User: What chemical problem does a binder face on this channel signal transduction response regulator from Nitrososphaerota?

The target sequence is MKLLIVDDNKDITTMLSKFLVMKGFDCTVSNDGKDGMNLIKKGLFDRVILDMSMPDFGGMDIINELEKSNKLKDNKIIIFTASSISEDDVSDLLKKDGVVSLLRKPVQLNELLTAISN

The starting binder is MKKKKKEEAAREAEILEEVIKKIMRVLLKFLQNKDKLDPEKKKIVKKLRKPLDKMIEILEKLKKKQ

Structure prediction before any mutation:
């Protein structure tokens, strides 16, 4: 299973990718929102782990651009989001074809593993 | 006998994985906080990253021997 992790925090992406590789996954990391969006558009990943809070070009910008280019539905995106996110925003994101799960920070690894297996 | 040793090693690998997950949960709590990390939490992250990497490497090797 091929995973993409998009998060500007290098400590987070390094730690998660090492753990997920140990679990048997093939991981690619992007620490930049626009680079991450370009990788997602290639459609080479079985799951995309996407941080919403990135500077300059964040997770919502990526989702909106993928919708505009009709590529969101080709993906299975697991969103990492702030725990303060409203229930309306959660509902709106989960209705989008291509958004399969939303995990509130701080993310629990068992929940992440479950979301990946779905 | 070989089956019993394999089961014991699998249980030990599961325990190590749970310890790794607990350490990672603490680090994710510090790193995924919206507020700037205070200096003590930054020191904790820096001090634990390499030992955590080594623990994951050890677990990966244990799983491969199974």
């Amino acid at each position: 299973m091929k995973l993409l992790i998009v998060d500007d925090n290098k400590d987070i992406t390094t730690m998660l990718s090492k753990f997920l590789v140990m679990k048997g996954f093939d991981c690619t990391v992007s620490n930049d929102g626009k680079d991450g969006m370009n990788l997602i558009k290639k459609g080479l990943f079985d799951r995309v782990i996407l941080d919403m809070s990135m500077p300059d070009f964040g997770g919502m910008d990526i989702i909106n651009e993928l919708e505009k280019s009709n590529k969101l539905k080709d993906n299975k995106i697991i969103i990492f989001t702030a725990s303060s996110i409203s229930e309306d925003d959660v509902s709106d994101l989960l209705k989008k074809d291509g958004v399969v799960s939303l995990l509130r920070k701080p993310v629990q690894l068992n929940e992440l593993l479950t979301a990946i297996s779905n | 006998m070989k089956k019993k040793k394999k089961e014991e090693a699998a249980r030990e690998a599961e325990i190590l994985e749970e310890v790794i997950k607990k350490i990672m949960r603490v680090l994710l709590k510090f790193l995924q906080n919206k507020d700037k990390l205070d200096p003590e939490k930054k020191k904790i992250v820096k001090k634990l990253r390499k030992p955590l990497d080594k623990m994951i490497e050890i677990l990966e090797k244990l799983k491969k021997k199974q």

Advisor: It has to cover a greasy patch without clashing with the polar groups around it. The target's helices present Ile12, Met15, Leu16, Phe19, Met22 and Leu109, bordered by Asp11, Lys18, Lys23 and a loop from Lys105 to Gln108. The binder lays two helices across this surface. All the structures and binding effects here come from calculation rather than experiment.

User: The starting binder is the incumbent, the best design so far. How does M24L+L28M+K34I compare?

Advisor: This candidate is predicted to diminish binding greatly. In the incumbent's first helix, Met24 lies against target Met15, Leu16, Phe19 and Leu109, and Leu28 against Ile12 and Met15. The binder's loop residue Lys34 only grazes the target. The candidate has no reliable placement, so its contacts are unknown, but the patch may care about shape as well as greasiness.

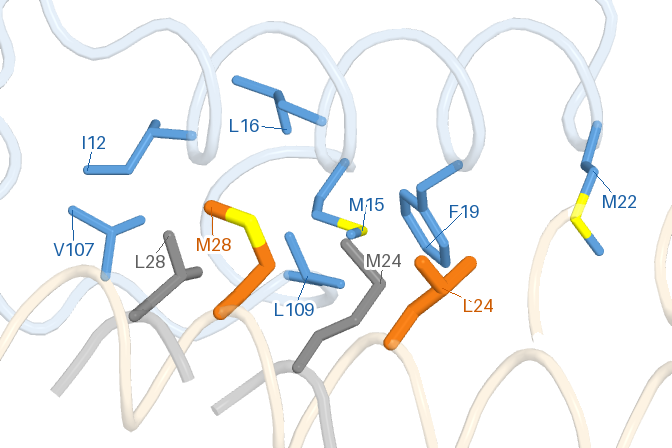
M24L and L28M near target Met15, Leu16 and Phe19, with old side chains gray, new ones orange and target residues blue. The close-ups each come from a single predicted structure, whose polar contacts are dashed; the text goes by what most predictions agree on, which may be fewer bonds.

User: What about R25T+R49N+I56D+K63M?

Advisor: The calculation strongly disfavors it and finds no dependable pose. Binder Arg25 only brushes target Gln108, but in the second helix Arg49 meets target Met15, Lys63 meets Met22, and Ile56 covers Lys18, Phe19 and Met22. Putting aspartate in that last, largely nonpolar spot could be costly.

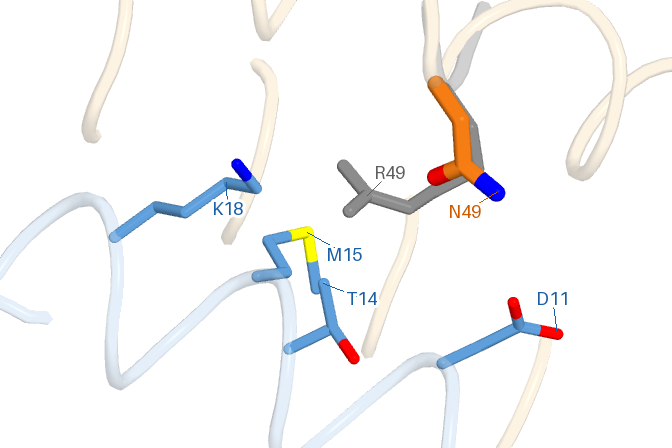
R49N, overlaid on the earlier pose, near target Asp11 and Met15.

User: And K21L+L27M+V45I+D53Q?

Advisor: The modelled interface deteriorates sharply. The pose shifts, and binder Glu17 loses its salt bridge to target Lys23. Leu21 keeps target Phe19 and reaches Met22, but gives up lysine's contact with Leu109 and hydrogen bond to Asn110. Binder Met27 still meets target Met15, Gln53 hydrogen-bonds to target Lys18, and Ile45 makes no lasting contact.

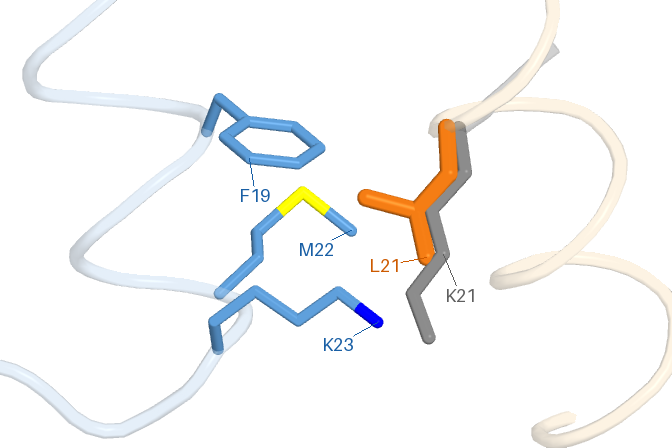
K21L, with the old binder overlaid on the new pose, near target Phe19, Met22 and Lys23.

User: What does L31R+Q32Y+K63Q do?

Advisor: It is predicted to destabilize the complex severely. Binder Arg31 adds a salt bridge to target Asp11, but brings charge against Ile12, where leucine lay. Tyr32 touches target Ile12 and Lys105 while losing glutamine's hydrogen bond to the Val107 backbone. Gln63 removes a like charge near target Lys23 yet hardly reaches Met22. The electrostatic gains apparently fail to cover the losses.

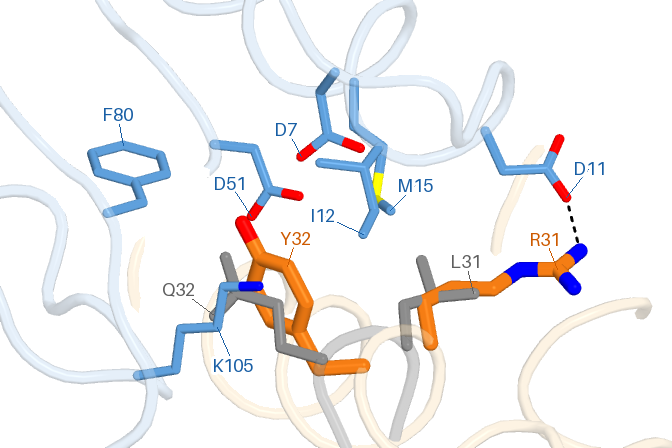
Q32Y and L31R near target Asp11, Ile12 and Lys105.

User: How does I20M+K21T+K34I+E60Y fare?

Advisor: It is predicted to impair binding badly, and cannot be placed with confidence. In the incumbent, Ile20 and Lys21 both touch target Phe19, Glu60 touches Met22, and Lys34 is peripheral. Without new contacts to compare, the cause stays open.

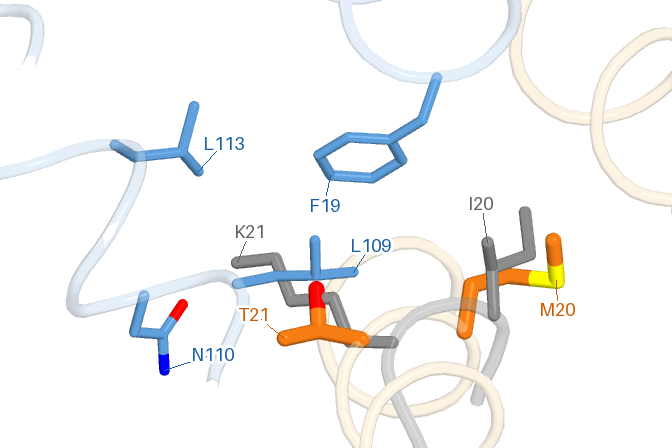
K21T and I20M, overlaid on the earlier pose, near target Phe19, Leu109 and Asn110.

User: What happens with R25P+L27N+K34R+E60R?

Advisor: This candidate is heavily disfavored by the calculation, with no trustworthy pose. Proline at binder position 25 probably disrupts the first helix, and Asn27 replaces a leucine that rests on target Met15. Arg60 reverses a charge beside target Met22, while Arg34 preserves the loop's charge.

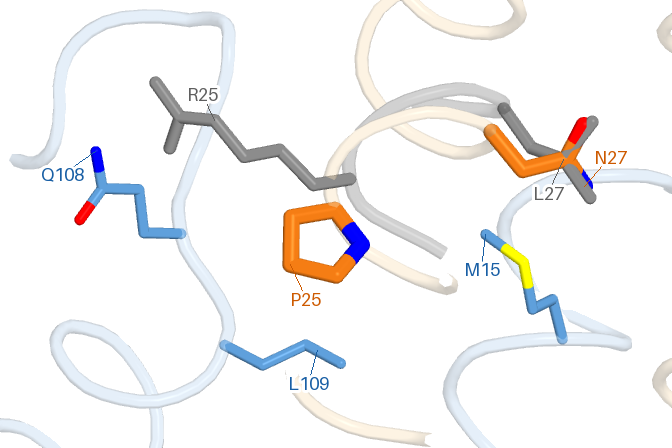
R25P and L27N near target Met15, Gln108 and Leu109.

User: And K2P+R25Q+K29T?

Advisor: The modelled interface improves, making this the incumbent. Where arginine skimmed target Gln108, binder Gln25 nestles against Gln108 and Leu109 and hydrogen-bonds to the backbone of Val107 and Leu109. An amide suits exposed backbone because it can both donate and accept hydrogen bonds. Thr29 keeps lysine's contact with target Pro106, and position 2 stays off the interface. Nearby, binder Ile20 moves from target Phe19 to Met22, Met24 trades Leu16 and Leu109 for Lys18, and Leu28 picks up Leu16. Gln25 is the likeliest contributor, though it is not tested alone.

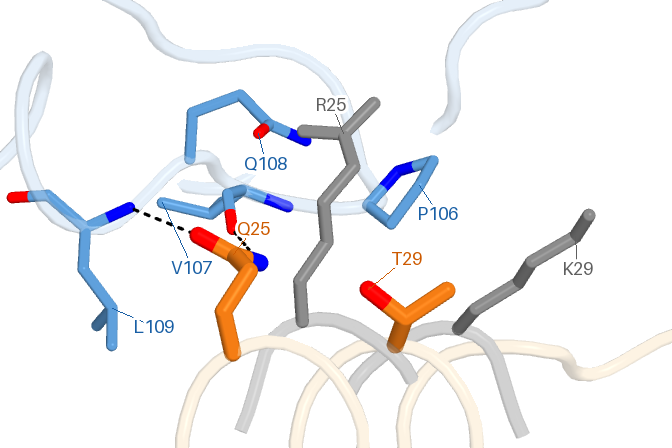
R25Q and K29T beside target Pro106, Val107, Gln108 and Leu109.

User: With those carried forward, what of K21T+K36N+L52I+K63R?

Advisor: It is predicted to boost binding and becomes the incumbent. Binder Arg63 hydrogen-bonds to the backbone of target Met22, which lysine scarcely reached, and Glu17 adds packing to its salt bridge with target Lys23. These gains may outweigh the losses: Thr21 keeps target Phe19 but drops the bond to Asn110, and Ile52 lets go of Met15. Asn36, in the binder's loop, has no steady partner. K21T also appeared in a losing candidate, so its effect cannot be read from either group.

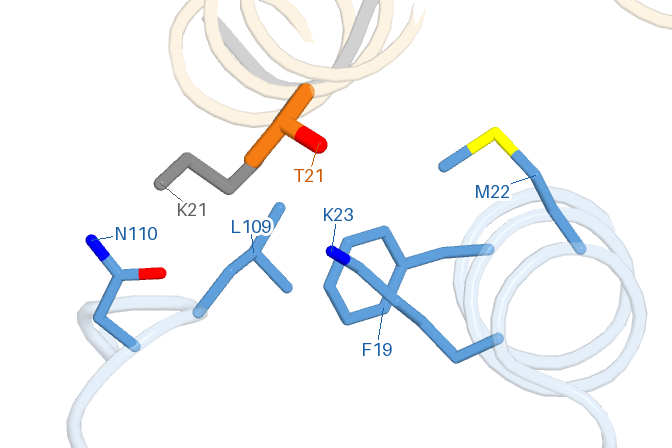
K21T near target Phe19 and Asn110.

User: How does E17L+I20N+L28R+L59F compare with that?

Advisor: It is predicted to diminish binding drastically, and no credible pose emerges. Binder Leu17 cannot form the salt bridge to target Lys23, and Arg28 puts charge where leucine meets Leu16 and Leu109. Asn20 and Phe59 alter side chains that rest on target Met22. Burying arginine is a plausible liability.

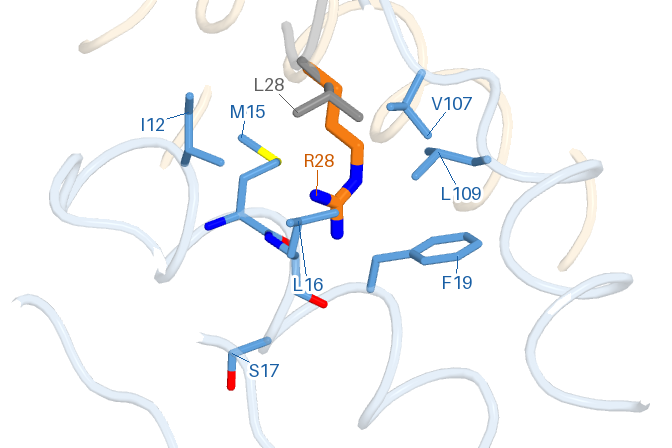
L28R, overlaid on the earlier pose, near target Leu16 and Leu109.

User: What about Q25Y+L28F+T29F+L31Y?

Advisor: The calculation disfavors it by a wide margin. Binder Tyr25 reaches target Phe19 and Asn110 but forfeits glutamine's backbone hydrogen bonds. Phe28 spreads onto target Ile12, Met15 and Val107, Phe29 stays on Pro106, and Tyr31 hydrogen-bonds to Asp11. Meanwhile binder Met24 loses target Met15 and Lys18, suggesting that the rings disturb the fit even as they touch more of the surface.

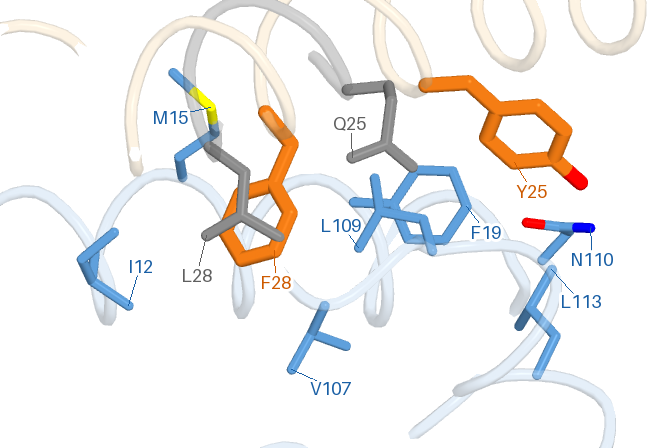
L28F and Q25Y near target Ile12, Met15, Phe19 and Leu109.

User: And L31Y+I56F+L59R?

Advisor: It is predicted to impair binding. Binder Tyr31 adds target Met15 to leucine's partners. Phe56 meets target Lys18 and Met22, where isoleucine has become marginal, and Arg59 adds a hydrogen bond to the Met22 backbone. However, binder Met24, Leu27 and Gln32 lose target Lys18, Met15 and Pro106, respectively. With gains and losses mixed, the contacts offer no clear explanation.

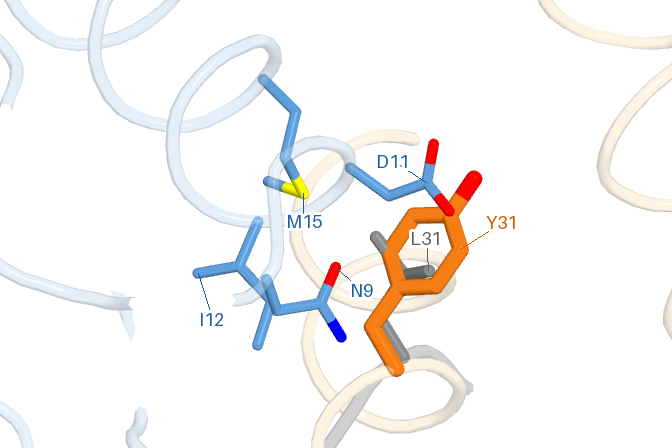
L31Y near target Asp11, Ile12 and Met15.

User: What does E17F+M24A+D53E+I56L do?

Advisor: It is predicted to destabilize the complex. Binder Ala24 is too short to replace methionine against target Met15, Lys18 and Phe19, and Phe17 exchanges the Lys23 salt bridge for contact with Met22. Glu53 touches target Lys18, but the salt bridge there passes to binder Glu57. Leu56 gains target Lys18 and Phe19, perhaps partly offsetting the smaller residue at 24.

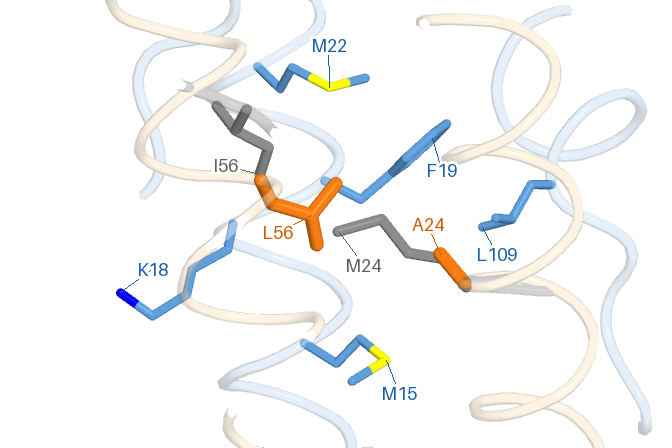
M24A and I56L near target Met15, Lys18, Phe19 and Met22.

User: How about E17K+Q25E+L27V?

Advisor: The modelled interface deteriorates markedly. Binder Lys17 turns the attraction to target Lys23 into a meeting of like charges. Glu25 keeps the hydrogen bond to the target's Leu109 backbone but loses the one to Val107, consistent with a carboxylate that accepts and cannot donate. Val27 still touches target Met15.

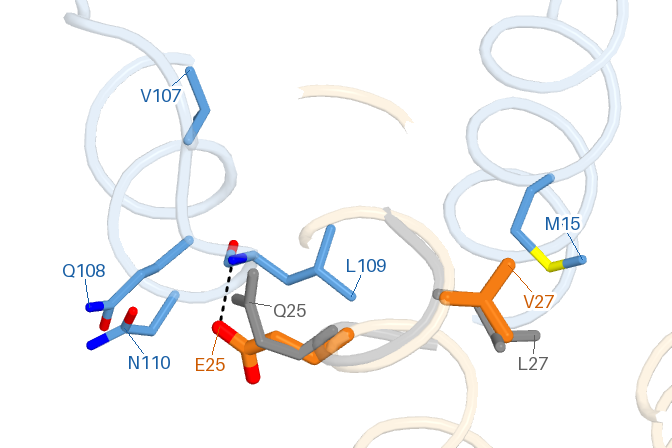
Q25E and L27V near target Met15, Val107 and Leu109.

User: What is the prediction for M24Q+L28M+L31E+R63V?

Advisor: Binding is predicted to diminish steeply. Binder Gln24 retains only target Phe19, Met28 swaps Leu16 for Ile12, and Glu31 sets a negative charge beside Asp11. Val63 loses arginine's bond to the target's Met22 backbone, and the salt bridges to Lys18 and Lys23 disappear. Both the greasy center and its rim seem to suffer.

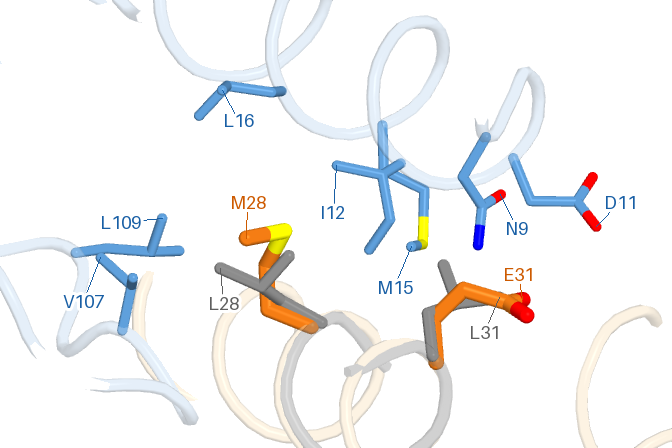
L31E and L28M near target Asp11, Ile12, Leu16 and Leu109.

User: And I20Q+L31R+R49N+L59M?

Advisor: The calculation strongly disfavors it. Binder Asn49 loses the salt bridge that Arg49 now makes with target Asp11, while Arg31 bonds to that residue's backbone instead. Gln20 stays on target Met22, but Met59 leaves it. Binder Asp53 and Arg63 also lose their polar links, suggesting a looser second helix.

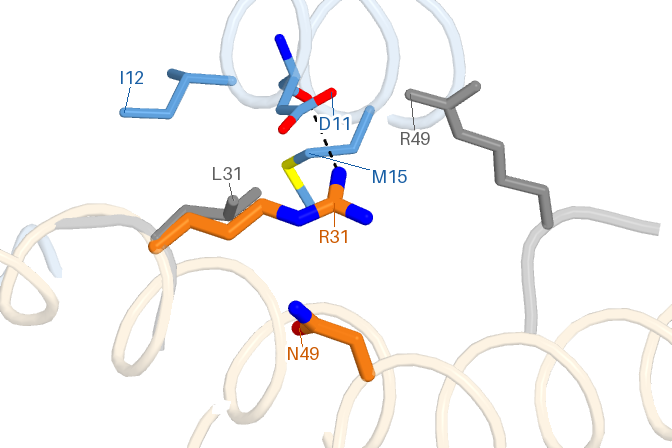
L31R and R49N near target Asp11, Ile12 and Met15.

User: What about E17W+L28Y+Q32Y?

Advisor: It is predicted to destabilize the complex greatly. Binder Trp17 leaves target Lys23 for Met22. Tyr28 moves from target Leu16 and Leu109 to Ile12, Pro106 and Val107, and Tyr32 again loses the Val107 backbone bond. Binder Arg49 also gives up its salt bridge to target Asp11. Aromatic bulk seems a poor exchange for these specific pairings.

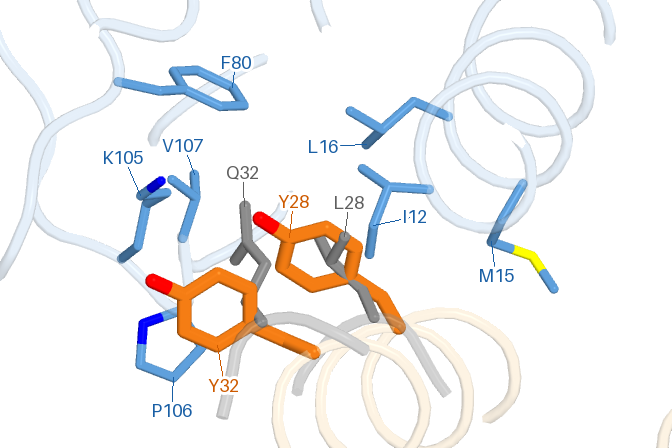
L28Y and Q32Y near target Ile12, Leu16, Pro106 and Val107.

User: Which design comes out best overall?

Advisor: The one combining K2P+R25Q+K29T with K21T+K36N+L52I+K63R. It is predicted to improve binding over the start, and its interface is modelled with confidence.

Its sequence is MPKKKKEEAAREAEILEEVITKIMQVLLTFLQNKDNLDPEKKKIVKKLRKPIDKMIEILEKLRKKQ

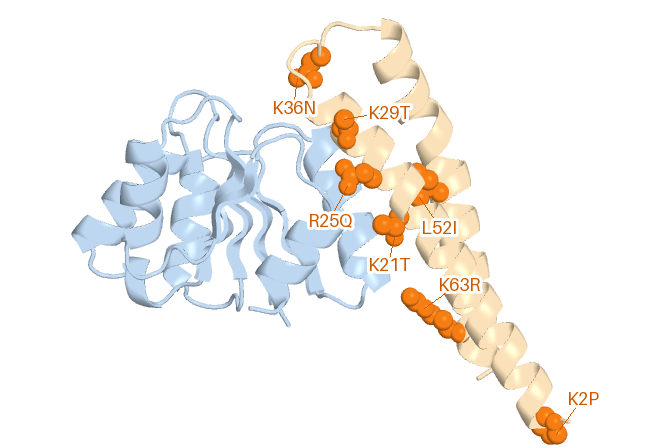
The final complex, with the target pale blue, the binder pale orange and side chains that differ from the start as orange spheres.

User: So what does this target want from a binder?

Advisor: Every candidate combines substitutions, so preferences at single positions are inferences. The predictions favor a nonaromatic, hydrophobic center on the binder's first helix: Met24 over target Met15 and Phe19, Leu27 on Met15, Leu28 against Leu16 and Leu109, and Leu31 on Ile12. Binder Ile20 and Leu59 cover target Met22, while threonines at 21 and 29 suffice against Phe19 and Pro106.

Around that center, they favor matched polar groups. Binder Gln25 and Gln32 bond to the target backbone around Val107, and Arg63 to that of Met22. Binder Glu17, Arg49 and Asp53 pair with target Lys23, Asp11 and Lys18, respectively.

The predictions argue against charges or aromatic rings at binder positions 28 and 31, a small or polar residue at 24, proline within the contact stretch of the first helix, and giving up the acid at 17 or the amides at 25 and 32.